Q: The target is a Suppressor of fused-like domain-containing protein from Actinomycetes.

Target sequence: MAAPPVLRDIFNAYRTRQGEEDDGFLFEDEHAPISRLDVLVYRPTPTADLTSFATIGMAANEMSAMPGPGGGGRAELHFRRRGRLTRSGEGAIARRLANLAIHPFLTGTQLNWGHMIGLGEDFPTFPGCRAVFLAGPLSAEGLDYVRTSAGAVRVINVVPITDAERERGRSLPPVEFAQSLLEHVDIFAERPR

Starting minibinder sequence: MKLKFRRYKKKEIESYYLGEEDEDEEEEEEEEEEVPVKRDEEIEPWSGGESLEELEEFFRRRR

Structure prediction before any mutation:
Amino acid sequence: MAAPPVLRDIFNAYRTRQGEEDDGFLFEDEHAPISRLDVLVYRPTPTADLTSFATIGMAANEMSAMPGPGGGGRAELHFRRRGRLTRSGEGAIARRLANLAIHPFLTGTQLNWGHMIGLGEDFPTFPGCRAVFLAGPLSAEGLDYVRTSAGAVRVINVVPITDAERERGRSLPPVEFAQSLLEHVDIFAERPR
Amino acid sequence: MKLKFRRYKKKEIESYYLGEEDEDEEEEEEEEEEVPVKRDEEIEPWSGGESLEELEEFFRRRR
């Protein structure tokens, strides 16, 4: 059975921007609305020392949301971190991203740029980061939206943050917090001790 | 509730996303595991009056 057109559009957009994926993980959920979610892995190259992850499957359905401006309720999650990982590390991150991707469908909410979510545990390979901040593109080459046959799909970059950073995020408008975080922290690496 | 988790094979990706027929589906010996669904905290709302449009402009400017 082939992927729905919206997911094929996303897959093609990823290949166009990042090339062929190096590996991937498949998650199946017998309960709607996400029956299948893939997490693709892109490993470091000589010119880019980042391990990157991208979901495909979240955008097959719209997240439940209050009506408002700024695109539809379809999204996919991306994550990246500096350096090469073990296969065990890749799997742990893929599982964490899959859990985040299903979260809005279990809770009837919408993930969006600017949101923070507490995890109740460290984000894999980020000791001390027990929450995430959801961001738009993190570089000039980053995707903000993918245009598909089902409309725009927002690309959400998952950024692990500490409890101290989370407290700061609660006291700032999200644009100011995003700017402060991106200017003062290497978000692709675990925090210094 | 649990997620069934495994690594995929390249043929599966190309069959599923590129619309190619999967002629070699036999003898797939992939290990499958069940992974517990995490109970993350509630999404924290925006603390200011900023809109999605303002966030879009901020991130667009960084590109």

A: All structures and binding outcomes here are computed predictions, and none has been measured.

Q: The first step makes R7W and W46H. Binder Arg7 pairs with target Asp23 and touches Phe25, near the like-charged Arg87. Binder Trp46 hydrogen-bonds to the target's Trp113 backbone and rests on Gly114, His115 and Pro174. Are these changes expected to enhance or reduce affinity?

A: They are expected to do neither, so the start remains the parent sequence. Trp7 trades its salt bridge for packing against target Arg87, while His46 keeps only target Gly114 and Pro174. Gains and losses may cancel.

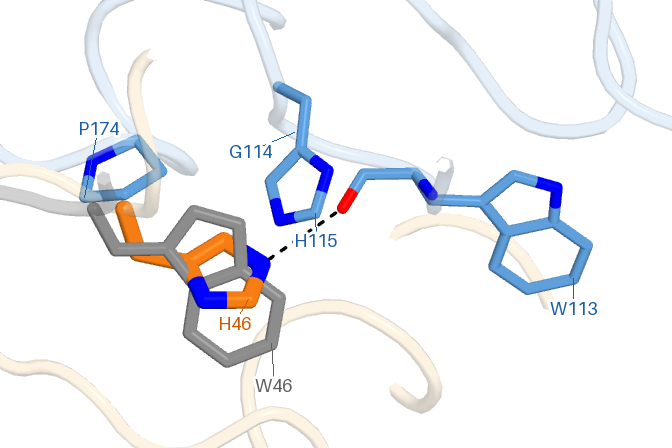
W46H beside target Trp113, Gly114, His115 and Pro174, with the old side chain gray, the new one orange and target residues blue. Only one of the repeated predictions is pictured each time, with dashes for its possible hydrogen bonds; a bond that most other predictions lack is treated as absent in the text.

Q: Next, R7H replaces the same arginine, and L52Y replaces a leucine that only grazes the target around Pro69 and Trp113. Does this raise, lower or preserve predicted binding?

A: It preserves it, and neither change is kept. His7 lies against target Phe25 and Arg87 without the salt bridge, and Tyr52 reaches target Pro69, apparently for little net benefit.

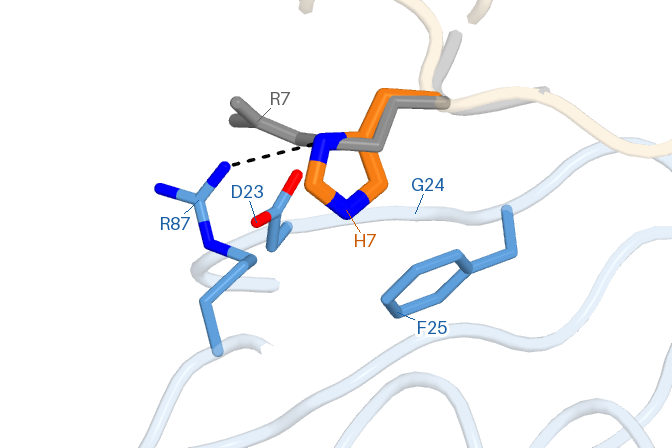
R7H with target Asp23, Gly24, Phe25 and Arg87.

Q: Binder Glu44 pairs its backbone with target Met116 and forms salt bridges with Arg166 and Arg170. Binder Leu55 touches target Trp113, Pro174 and Val175. Is E44Y with L55F predicted to bind better, worse or the same?

A: Worse, so both are dropped. The variant cannot be placed reliably on the target, leaving its contacts unknown. Lost charge pairing or crowding by the rings could be responsible.

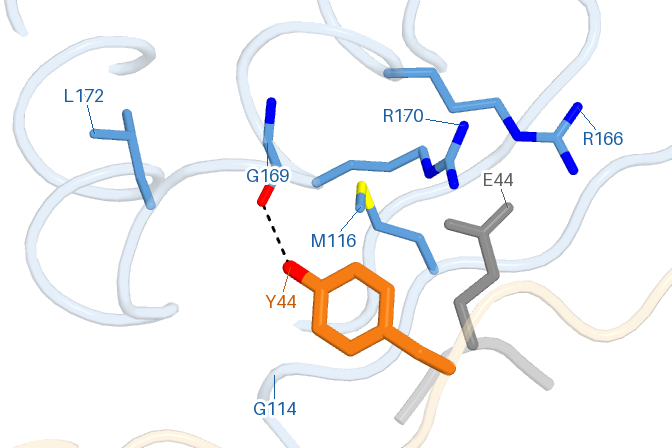
E44Y with target Met116, Arg166 and Arg170.

Q: Phe5, in the binder's first strand, contacts target Phe25, Phe27 and Arg95. Is F5V expected to enhance or reduce affinity?

A: It is expected to enhance it, and joins the parent sequence. Val5 keeps both phenylalanines and leaves Arg95. Binder Arg6 gains a salt bridge to target Glu28, and binder Tyr8 a hydrogen bond to target Glu21. Beta-branched valine suits strands and may help this one settle against the target's.

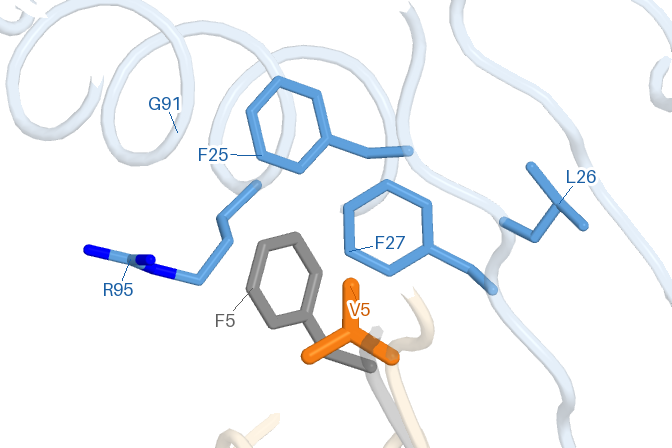
F5V with target Phe25, Phe27 and Arg95.

Q: In the binder's central loop, Arg39 brushes target Thr107, while Glu41 bonds to the target's Gly118 backbone and pairs with Arg166. Do R39T and E41W raise, lower or preserve predicted binding?

A: They raise it, and both are kept. Trp41 nestles among target Arg96, Asn99, Leu100, His103, Ile117 and Leu119, hydrogen-bonding to the Leu119 backbone. Thr39 meets target Leu106, and binder Glu42 takes over the Gly118 bond. Burying an indole in this partly hydrophobic pocket is a plausible cause, though neither change is tested alone.

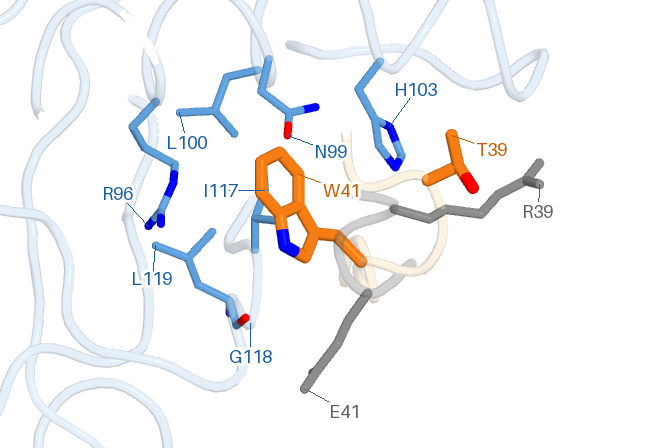
E41W and R39T with target Arg96, Asn99, Leu100, His103, Ile117 and Leu119.

Q: Binder Ser47 hydrogen-bonds to the backbone of target Leu172. Is S47N predicted to be better, worse or the same?

A: About the same, so serine stays. Asn47 loses the bond and only skims target Pro174, suggesting that this bond contributes little.

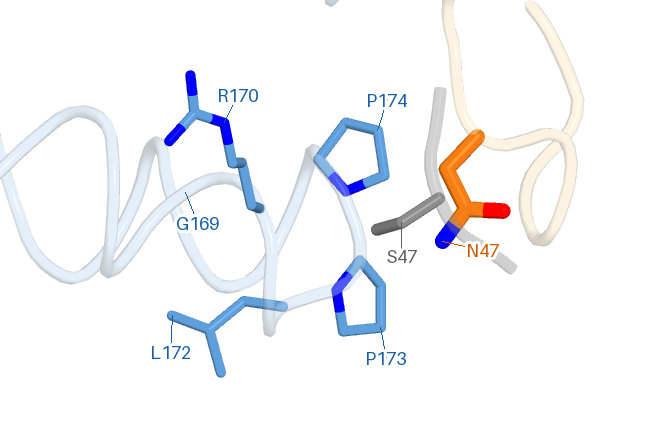
S47N with target Leu172, Pro173 and Pro174.

Q: Binder Tyr8 hydrogen-bonds to target Glu21 and the Gly24 backbone, and binder Trp46 lies against target Trp113, Gly114 and Pro174. Are Y8L and W46I expected to enhance or reduce affinity?

A: They are expected to enhance it, and both carry forward. Leu8 retains the Gly24 bond and contacts target Phe25, Leu26 and Asp38. Ile46 pairs its backbone with target Gly114 and reaches Met116, Phe133, Gly169 and Phe177. Aliphatic side chains may fit these largely nonpolar patches better than broad rings, but their separate shares are unknown.

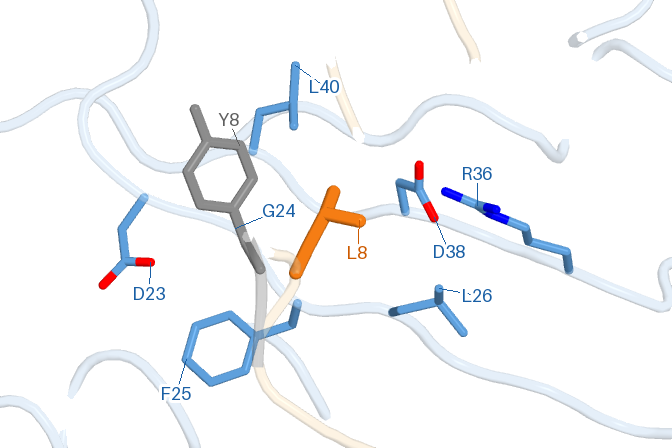
Y8L with target Gly24, Phe25, Leu26 and Asp38.

Q: In the binder's first helix, Ile13 and Leu18 both touch target Phe11, and Ile13 also meets target Glu21. Do I13D and L18Q raise, lower or preserve predicted binding?

A: They lower it and are discarded. Both new residues still touch Phe11, and Gln18 hydrogen-bonds to target Asn12, but Asp13 puts negative charge beside Glu21. Repulsion and poorer hydrophobic cover for the ring probably outweigh the new bond.

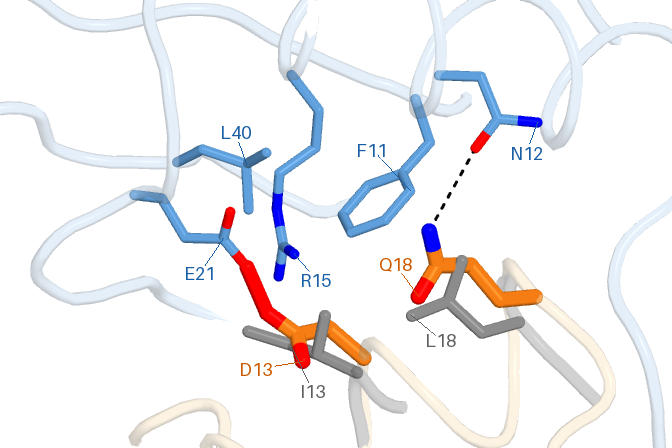
I13D and L18Q with target Phe11, Asn12 and Glu21.

Q: Binder Lys38 pairs with target Glu121, and its backbone bonds to Asn99. Binder Glu44 still bridges target Arg166 and Arg170. Is K38V with E44V predicted to be better, worse or the same?

A: Worse, so the parent sequence stands. Both valines keep their backbone bonds but cannot form salt bridges, and binder Trp41 and Ile46 lose hydrogen bonds too. The missing charge pairs are a likely cause.

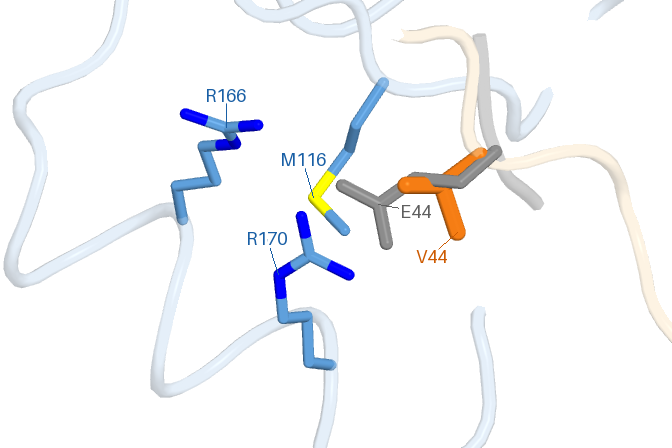
E44V with target Met116, Arg166 and Arg170.

Q: Leu52, in the binder's second helix, now grazes target Trp113 and Gly114. Is L52Q expected to enhance or reduce affinity?

A: Neither is expected, and leucine stays. Gln52 hydrogen-bonds to the Trp113 backbone, but at the interface's edge that may merely replace a bond to water.

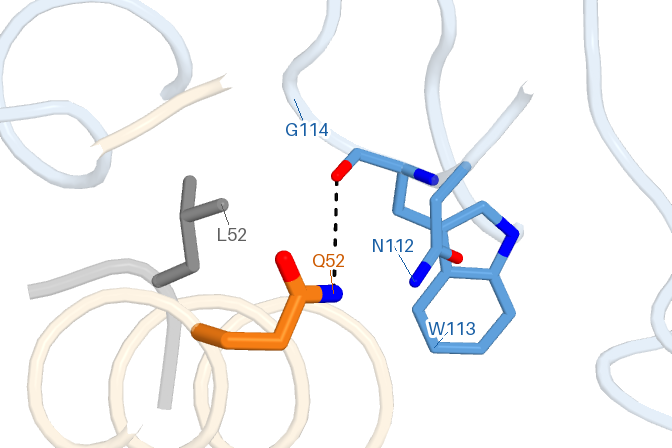
L52Q with target Asn112, Trp113 and Gly114.

Q: Glu33, in the binder's second strand, forms a salt bridge with target Arg95. Does E33D raise, lower or preserve predicted binding?

A: It preserves it and is not adopted. Asp33 makes the same salt bridge, so the shorter acid seems to reach well enough.

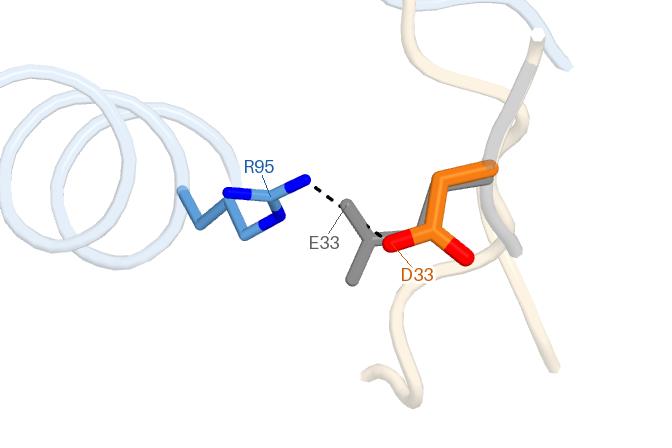
E33D with target Arg95.

Q: Binder Val35 rests on target Arg95, and binder Glu56 on target Trp113. Is V35F with E56D predicted to be better, worse or the same?

A: Better, and both enter the parent sequence. The old contacts remain, while Phe35 reaches target Phe27 and Asp56 forms a salt bridge with target Arg154. The aromatic packing, the charge pair or both could explain the gain.

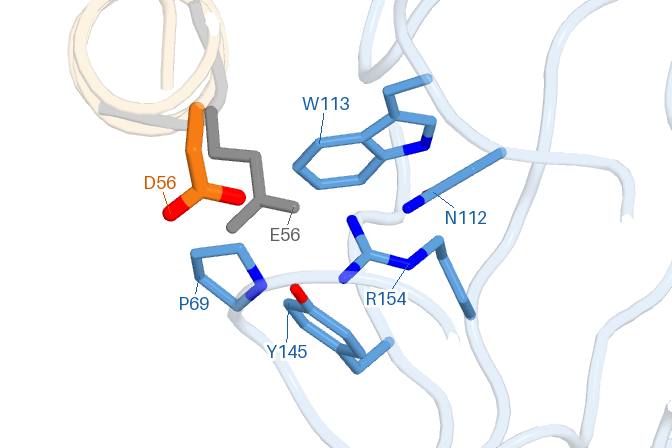
E56D with target Trp113, Tyr145 and Arg154.

Q: Gly48, in a binder loop, makes only glancing contact with target Arg170. Is G48H expected to enhance or reduce affinity?

A: It is expected to reduce it, so glycine stays. His48 finds no stable partner, and binder Ile46 and Ser47 lose their hold on target Gly169. Glycine may allow a backbone turn that seats its neighbors.

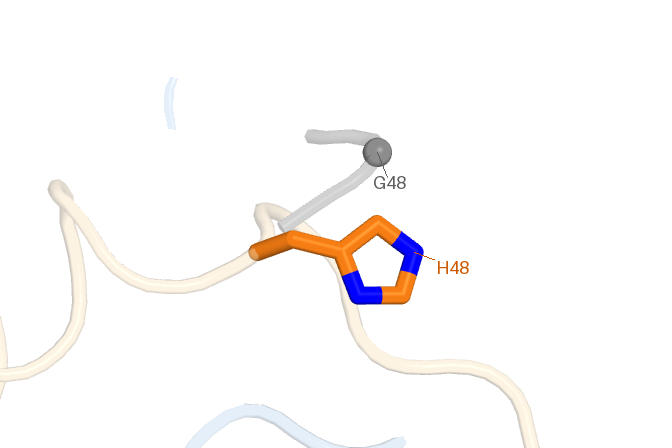
G48H, with the old binder laid onto the new pose and no target residue close enough to draw.

Q: Binder Tyr16 touches target Ala2, Ala3 and Arg36, and binder Lys38 still pairs with target Glu121. Do Y16R and K38V raise, lower or preserve predicted binding?

A: They preserve it, and neither is kept. Arg16 pairs with target Asp38 but sits near the like-charged Arg36, while Val38 loses the Glu121 bridge. Tolerance of K38V here points to E44V as the costlier change earlier, unless Arg16 is compensating.

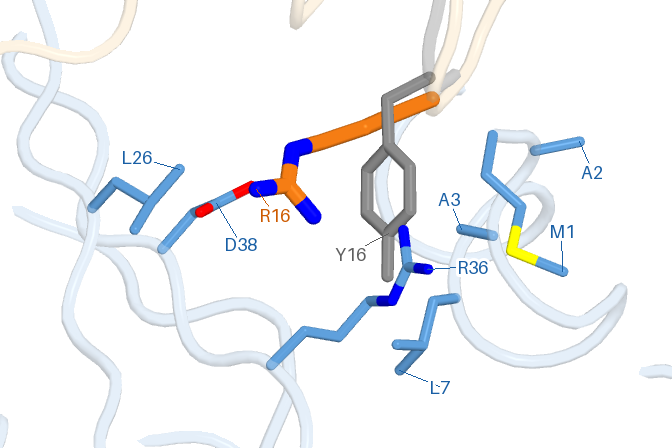
Y16R with target Ala3, Leu26, Arg36 and Asp38.

Q: G48H again replaces the glycine near target Arg170, now with L55V, whose leucine touches target Pro174. Is this variant predicted to be better, worse or the same?

A: Worse, and both are dropped. Val55 contacts target Trp113 and Pro174, but His48 again lacks a partner, and binder Ile46 loses target Met116, Phe133 and its Gly114 bond. G48H is unfavorable alone, so L55V need not be at fault.

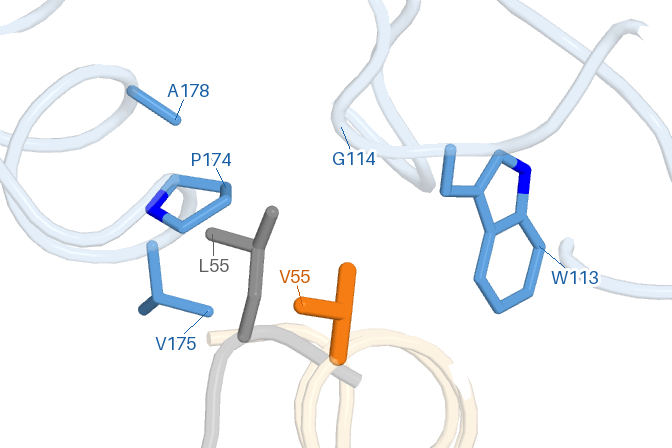
L55V with target Trp113, Pro174 and Val175.

Q: Which design comes out best overall?

A: The one carrying F5V, Y8L, V35F, R39T, E41W, W46I and E56D. It is predicted to bind far better than the start, with a confidently modelled interface.

Final sequence: MKLKVRRLKKKEIESYYLGEEDEDEEEEEEEEEEFPVKTDWEIEPISGGESLEELDEFFRRRR

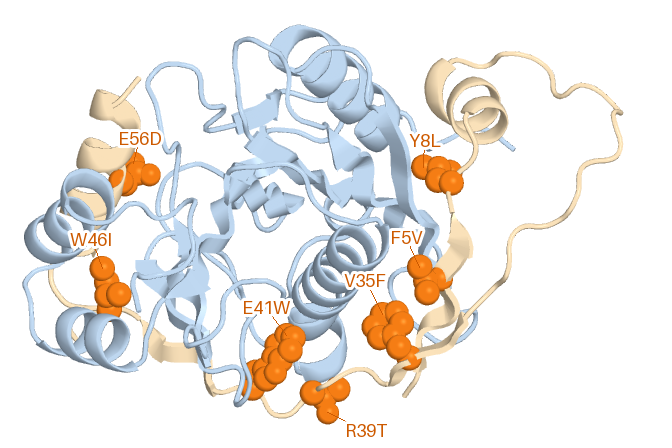
The whole final complex, with the target pale blue, the binder pale orange and side chains that differ from the start as orange spheres.

Q: What does this target want from a binder?

A: The predictions favor backbone pairing along two target stretches, Gly24 to Glu28 and Gly114 to Gly118, supported by well-fitted hydrophobic side chains. On the binder, that means compact aliphatic residues at 5, 8 and 46, an aromatic at 35 beside target Phe27, and tryptophan at 41 between the target's Asn99 helix and Ile117 strand. Of these gains, only Val5 is isolated.

They also favor nonpolar binder residues at 13 and 18 over target Phe11, an acid at 44 facing target Arg166 and Arg170, and aspartate at 56 facing target Arg154. Binder Tyr17, Phe58 and Phe59 supply further modelled packing but are never varied, while positions 7, 33, 47 and 52 tolerate the changes tried.

The predictions argue against making the binder polar over target Phe11, removing the charge of binder Glu44, or putting a bulky residue like histidine in place of binder Gly48.